A nanobody against ribosomal protein bL25

Our target is bL25, a protein of the large ribosomal subunit, here from Enterobacterales.

Its sequence is: MFTINAMKRTSKGKGSNRRLRASNKFPAVIYGGKESAIPITLEQETLINIQKNIDFYREILKLVVDNQEIKVKVQAVQRHPFKPKFYHIDFIRI

The starting nanobody, our first baseline, is: EVQLVESGGGVVQPGGSLRLSCAASGFTFRLYAMYWYRQAAGIERELIASIMYDGDTYYADSVKGRFTISRDNSENTMYLQMNSLRAEDTGLYYCVKIEFERADLGGNYNVWGQGTLVTVSS

Computed backbone of the complex, before any changes:
Amino acid sequence: MFTINAMKRTSKGKGSNRRLRASNKFPAVIYGGKESAIPITLEQETLINIQKNIDFYREILKLVVDNQEIKVKVQAVQRHPFKPKFYHIDFIRI
Amino acid sequence: EVQLVESGGGVVQPGGSLRLSCAASGFTFRLYAMYWYRQAAGIERELIASIMYDGDTYYADSVKGRFTISRDNSENTMYLQMNSLRAEDTGLYYCVKIEFERADLGGNYNVWGQGTLVTVSS
């Protein structure tokens, strides 16, 4: 089971997301279940290394947000079309 | 189920223009990046343009400045405006929704339209 540290985002939108991506980070979101969606930020290098194992896309993952563990699966991935980078990831709560 | 239907292809002279459309159904269109690929005879499919969920656009160098991708989320439709067409733009143009399993393009989890033919000839 992969464990991934994530940071909450308080600001959303095109300008904020552009700044994140300039810092080698990208936006993601946790949703599903009974709780509200949690917008988060992830590090490119961490995710690029982890995703080399195909089980990242198939198995239950653990996201750590504000010292709380959330079990999720990858629901959707958007990639930069011309660079080896993530653009956005949707995670669904388990 | 996901369906993608391309239209707007045809025969045009060099320097001419065409506008392609992709009608999408079976998914929440506004949440997904959408892509245009093209395939010339005997060549692998080439990604030429994309429009991301947040509206940002990216282009292959070969079409930059000549092609414009856009989307209308209220009509579940993506467009490709192609200007200053060249003979090398001839090919079958596909609308694509990419699923998440693999990063490489053209995987079995991608949903492709049937394509619309663009022929640029004098």

The site on bL25 takes in strand residues K73 to R79, Y87 and H88, a loop carrying H80, P81 and F82, and helical residues including K14, R18, R21 and Y57. Numbering runs sequentially along each chain, with no antibody scheme. Every structure and binding outcome here is a prediction from a modelled interface, not a measurement.

The first candidate combines Y58W and E101N. Y58, in CDR2, rests against the target's H80, P81, F82 and Y87, while E101, in CDR3, only grazes target Y57. Predicted affinity is much lower, and no reliable binding mode emerges. Tryptophan may be too bulky for that loop, though either mutation could be responsible.

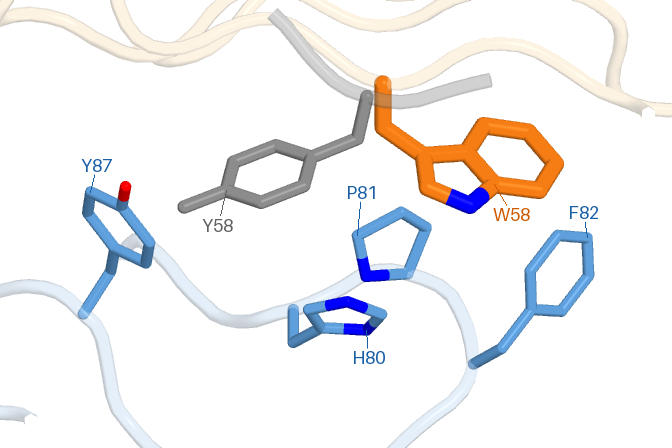
Y58W is shown with the old side chain in gray, the new in orange, and target H80, P81, F82 and Y87 in blue. Throughout, dashed lines are the polar contacts of just the one model drawn; a bond that most other predictions lack is treated as absent in the text.

Next, Y58S shrinks the same tyrosine, and A103P replaces a CDR3 alanine with no lasting target contact. The pair comes out behind in the prediction, with its placement uncertain. Serine probably cannot cover the surface that the ring did, but the two effects are mixed.

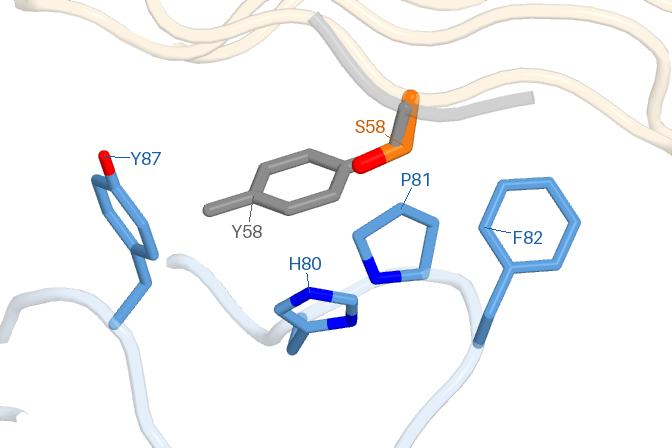
Y58S faces target H80, P81, F82 and Y87.

Now consider Y53W alone. This CDR2 tyrosine hydrogen-bonds to target R21 and lies against Q78, Y87 and H88. The mutation is predicted to weaken binding greatly. With no trustworthy structure, we can only infer that the larger ring fits poorly or that the hydroxyl is missed.

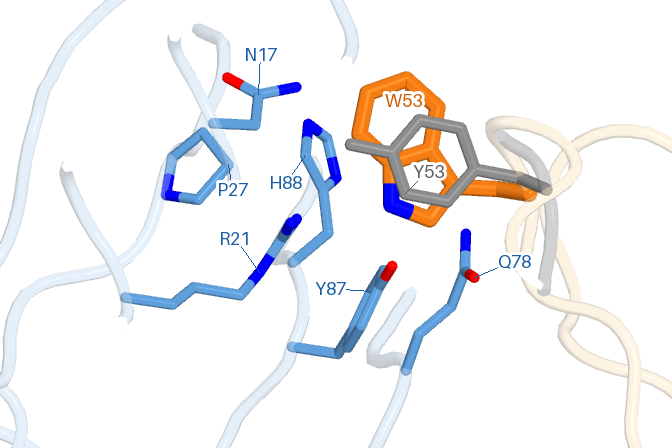
Y53W appears among target R21, Q78, Y87 and H88.

R102S changes a CDR3 arginine that has no consistent partner on the target. The predicted effect is negative, and the nanobody's position is unresolved. The baseline's contacts do not explain this loss.

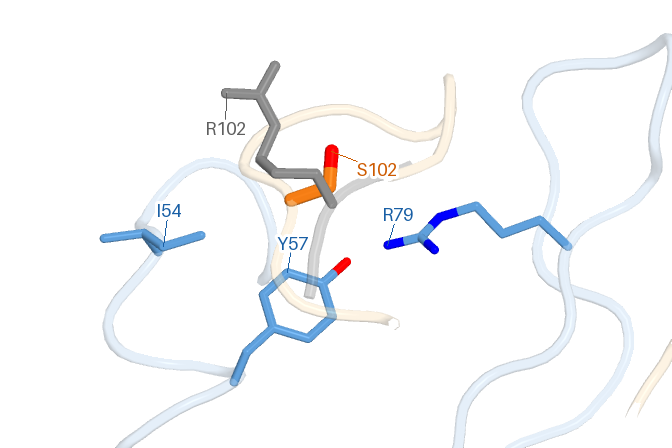
R102S is drawn with target I54, Y57 and R79.

Back in CDR2, we have D56N with Y58D. D56 forms a salt bridge to target K14 and a hydrogen bond to Y87, which the binder's Y58 also touches. This candidate is expected to be a weaker binder, and its geometry is unclear. Neutralizing the aspartate could cost an ion pair, while a charge at 58 seems ill suited to a largely nonpolar loop.

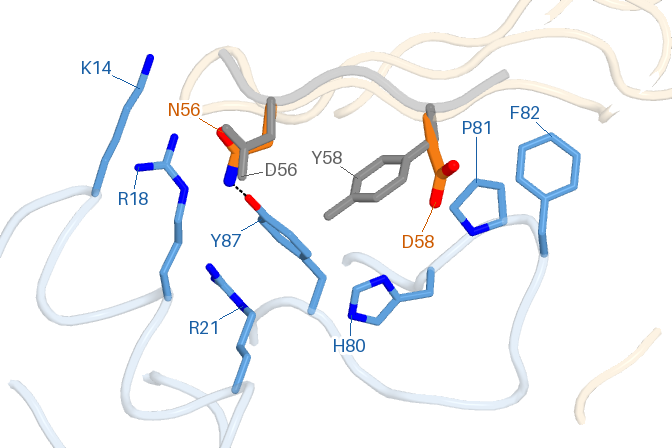
D56N and Y58D are seen with target K14, R18, R21, P81, F82 and Y87.

M52L comes together with E101D. M52, in CDR2, nestles against target P81 and Y87, and E101 brushes target Y57. The candidate falls far behind in the prediction, without a convincing complex. Both swaps look mild, but branched leucine may not fit where flexible methionine does, and aspartate shortens the acid's reach.

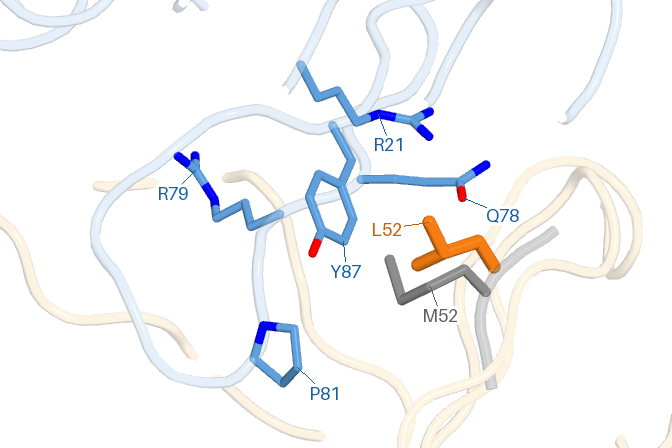
M52L is shown near target R21, Q78, R79, P81 and Y87.

Y58S returns, now with F100W. The tyrosine covers the target's P81 loop, and F100, in CDR3, contacts target Y57, Q75, A76 and V77. Predicted affinity is lower, and the new contacts cannot be trusted. Y58S is shared with an earlier loss, so this says little about the tryptophan itself.

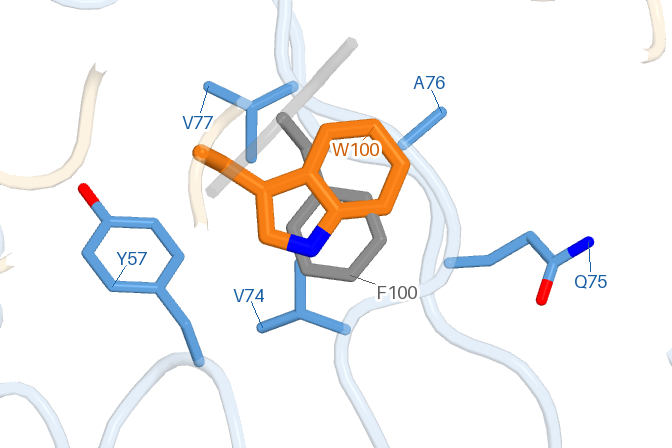
F100W appears beside target Y57, Q75, A76 and V77.

Y53L puts an aliphatic side chain in place of the tyrosine that meets target R21, Q78, Y87 and H88. It is predicted to weaken binding. No clear arrangement emerges, but hydrophobicity alone seems insufficient: leucine offers neither a flat ring nor a hydrogen-bonding tip.

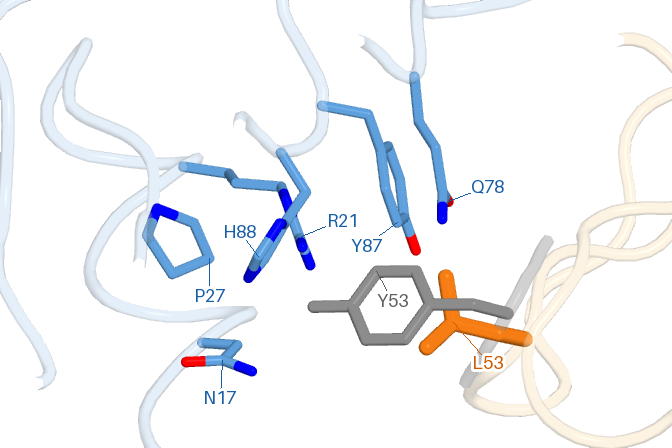
Y53L is drawn among target R21, Q78, Y87 and H88.

Then comes S50M with E101D. The small CDR2 serine touches target P81, and E101 lies at the edge of target Y57. The predicted effect is strongly negative, leaving no dependable structure. Methionine may crowd the proline, although E101D now features in two large losses and is also suspect.

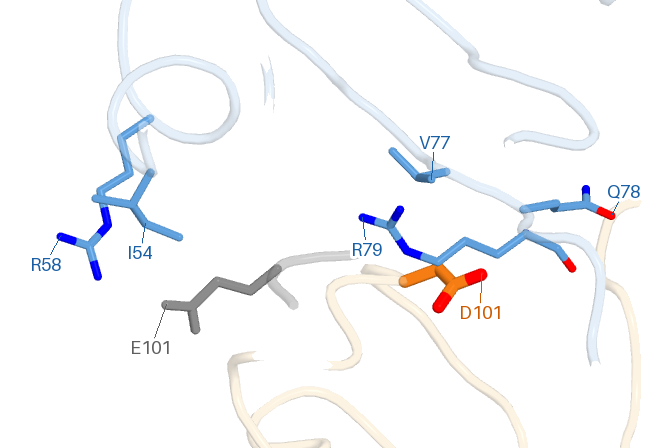
E101D, laid onto the earlier design's pose, is shown with target V77, Q78 and R79.

Y58R changes only the tyrosine lying on target H80, P81, F82 and Y87. It comes out behind in the prediction and cannot be placed with confidence. Here the position is isolated, and the likely lesson is that tyrosine matches this cluster of rings better than a flexible, charged chain.

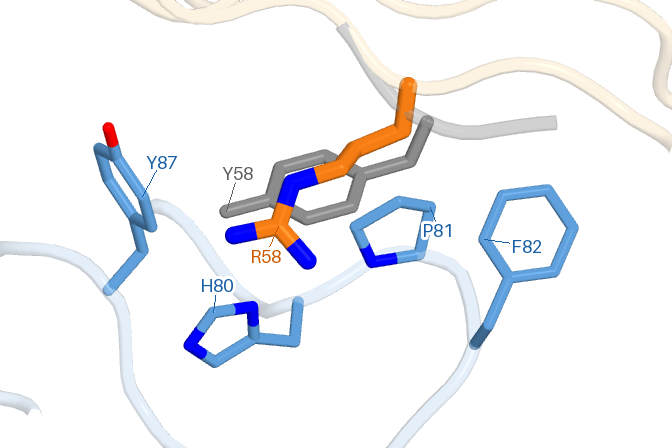
Y58R faces target H80, P81, F82 and Y87.

Now A103P appears alone, at the CDR3 alanine that lacks a stable contact. Predicted affinity is higher, and this becomes the baseline. The proline settles against target Y57, as does the binder's D104. The binder's R102 gains a hydrogen bond to that tyrosine's backbone and E101 reaches target R79, while F100 loses target V77. Proline restricts the backbone, so it may hold CDR3 in a shape that engages its neighbours. Its earlier pairing probably suffered from Y58S.

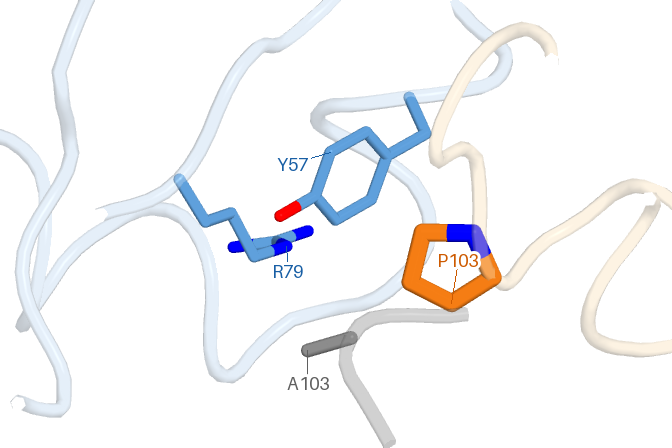
A103P is shown near target Y57 and R79, with the old binder laid onto the new pose.

On this baseline we try R102V and P103M. R102 hydrogen-bonds to the backbone of target Y57 and V74, and P103 leans on Y57. The result is expected to be a weaker binder. Methionine still contacts Y57, but valine hardly reaches it. The binder's E101 loses its packing and salt bridge with target R79, and D104 leaves target Y57. In exchange, A33 gains a backbone hydrogen bond to target Q78, and F100 regains target V77. Losing arginine's hydrogen bonds, proline's stiffness or both may outweigh those gains.

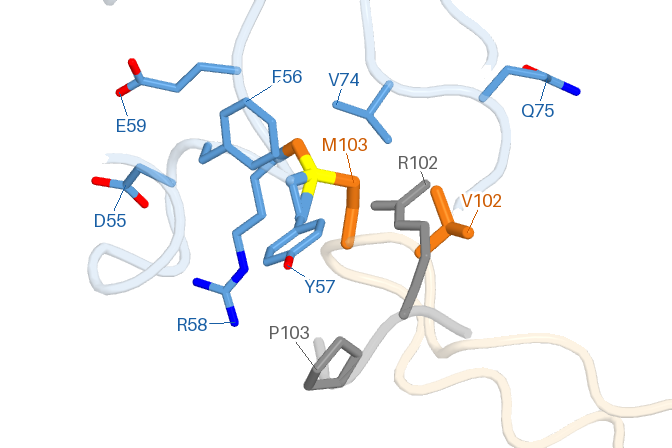
R102V and P103M appear near target Y57, V74 and Q75, with the old binder laid onto the new pose.

D56L and Y58N take us back to CDR2. In the current baseline, D56 pairs with target R18, and Y58 still covers the P81 loop. Predicted affinity is far lower, with no credible binding mode. The pair puts a hydrocarbon near positive charge and a small polar group near rings, plausibly a mismatch at both places.

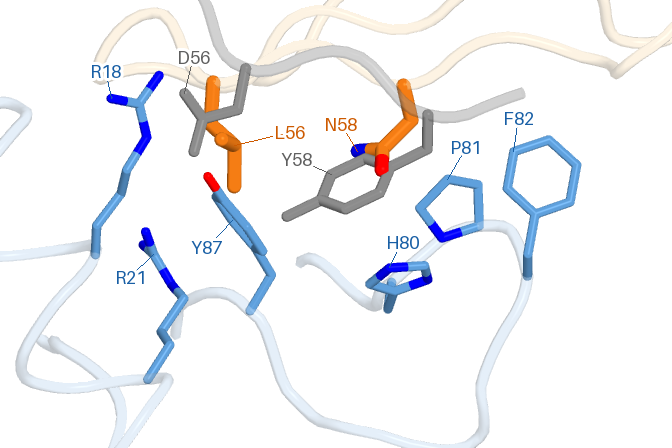
D56L and Y58N are drawn with target R18, R21, H80, P81, F82 and Y87.

The next candidate replaces two aspartates, through D54R and D104W. D54, in CDR2, makes a salt bridge with target R21 and both touches and hydrogen-bonds to Y87. D104 lies against target I54, Y57 and R58. Together they are predicted to weaken binding sharply, and the complex is poorly defined. Repulsion between arginines is a reasonable guess, though tryptophan's bulk could contribute.

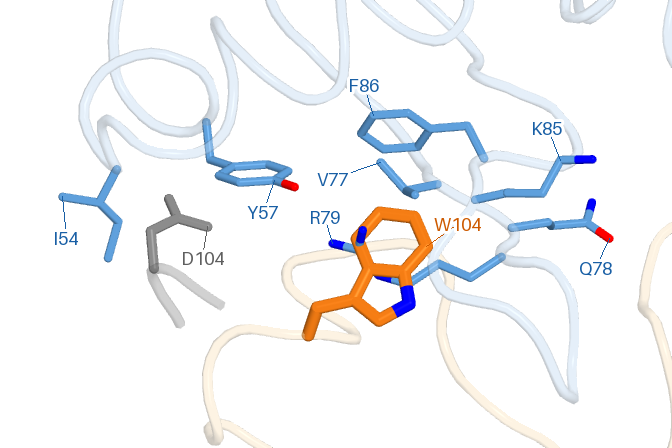
D104W, laid onto the earlier design's pose, is seen with target I54, Y57 and R79.

Y58S and F100L remove two aromatic rings, one on the target's P81 loop and one now touching target A76. This candidate comes out far behind in the prediction, and its contacts remain uncertain. That fits the other losses involving position 58, while leucine's share is unknown.

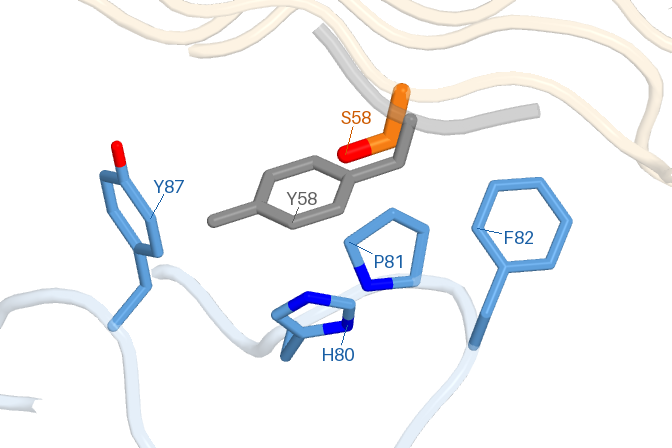
Y58S is shown against target H80, P81, F82 and Y87.

Y53D offers an acid where tyrosine hydrogen-bonds to target R21 and rests on Y87 and H88. The predicted effect is strongly negative. We have no reliable structure, but any attraction to the arginine apparently fails to repay the lost ring.

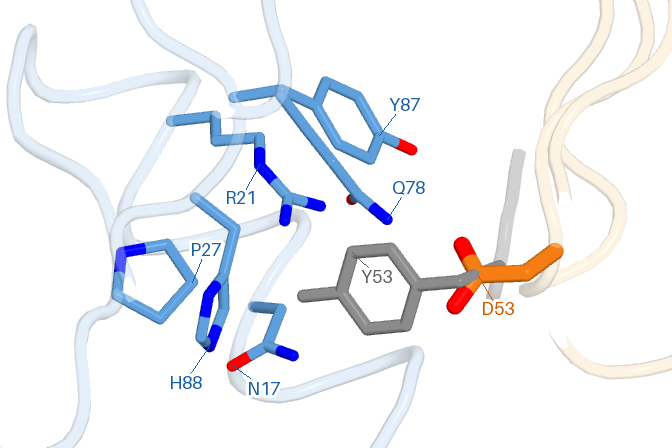
Y53D appears among target R21, Q78, Y87 and H88.

Now take D104I with Y109N, both in CDR3. D104 contacts target I54, Y57 and R58, whereas Y109 has no regular partner. Predicted affinity is much higher, and both mutations join the baseline. I104 lies against different target residues, K73 and V74, while N109 stays unengaged. The binder's P103 adds target V74 and Y35 adds target P81, although R102 loses its hydrogen bond to target Y57. Isoleucine plausibly suits the valine and the lysine's hydrocarbon stem, but an indirect contribution from Y109N remains possible.

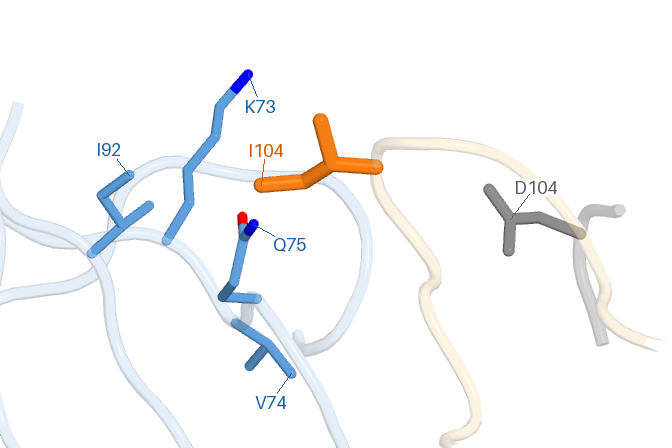
D104I is shown with target K73, V74, Q75 and I92, the old binder laid onto the new pose.

Y59M alters a CDR2 tyrosine that just skims target F82. Predicted affinity is essentially unchanged, so the baseline keeps Y59. Methionine makes the same glancing contact, and the binder's I104 slips off target V74. Position 59 seems too peripheral for this swap to matter.

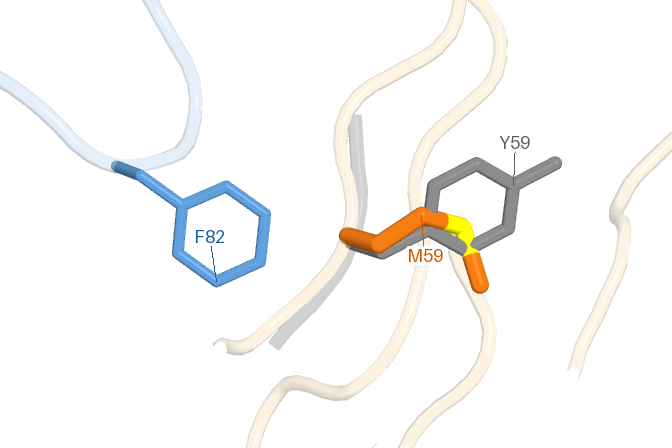
Y59M is drawn beside target F82.

I98V and F100W both fall in CDR3. I98 makes no persistent target contact, and F100 now rests on target Q78. This candidate comes out ahead in the prediction, and both mutations are kept. W100 spans target A76 and Q78, V98 remains unengaged, and I104 loses target V74. The larger ring may cover the strand better, though valine could also help by adjusting the loop.

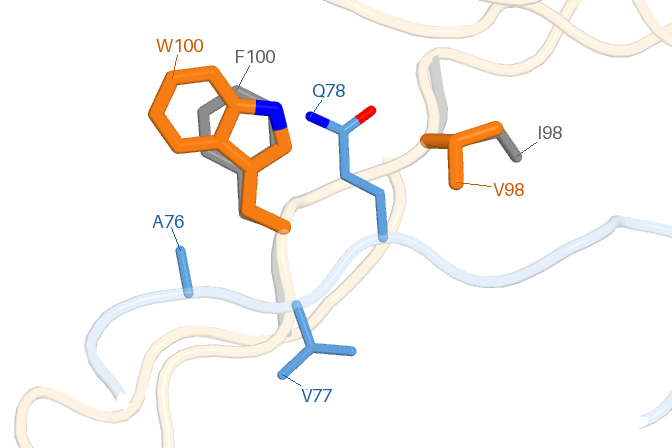
I98V and F100W appear with target A76, V77 and Q78.

That candidate is the best overall. It carries I98V, F100W, A103P, D104I and Y109N, has a confidently modelled interface, and is expected to be a much stronger binder than the start.

Its sequence is: EVQLVESGGGVVQPGGSLRLSCAASGFTFRLYAMYWYRQAAGIERELIASIMYDGDTYYADSVKGRFTISRDNSENTMYLQMNSLRAEDTGLYYCVKVEWERPILGGNNNVWGQGTLVTVSS

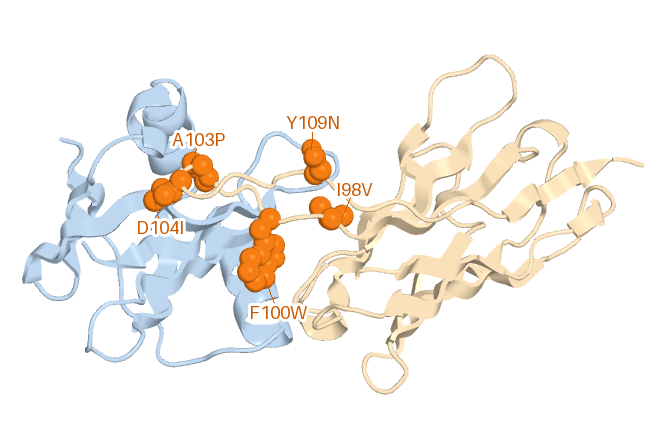
The final complex shows the target in pale blue and the binder in pale orange, with side chains that differ from the start as orange spheres.

So what does bL25 want from a binder? In CDR2, the predictions favor two tyrosines: Y53 against target R21, Y87 and H88, and Y58 across target H80, P81, F82 and Y87. Every candidate replacing either falls behind. They also favor keeping small S50 and flexible M52 by target P81, and acidic D54 and D56 opposite target R21 and R18, although that evidence comes from paired mutations. The binder's Y35, L47 and A60 complete the packing around the target loop.

In CDR3, the predictions favor proline at 103, against target Y57 and V74, the only gain traced to a single mutation. With less certainty, they favor isoleucine at 104 by target K73, alongside N109, and tryptophan at 100 over target A76 and Q78, alongside V98. Glutamate at 101 reaches target R79 for a salt bridge and pairs its backbone with that of target V77. The predictions argue against giving up the binder's R102, replacing Y53 or Y58 even with a bigger ring, or removing the acids that face the target's arginines.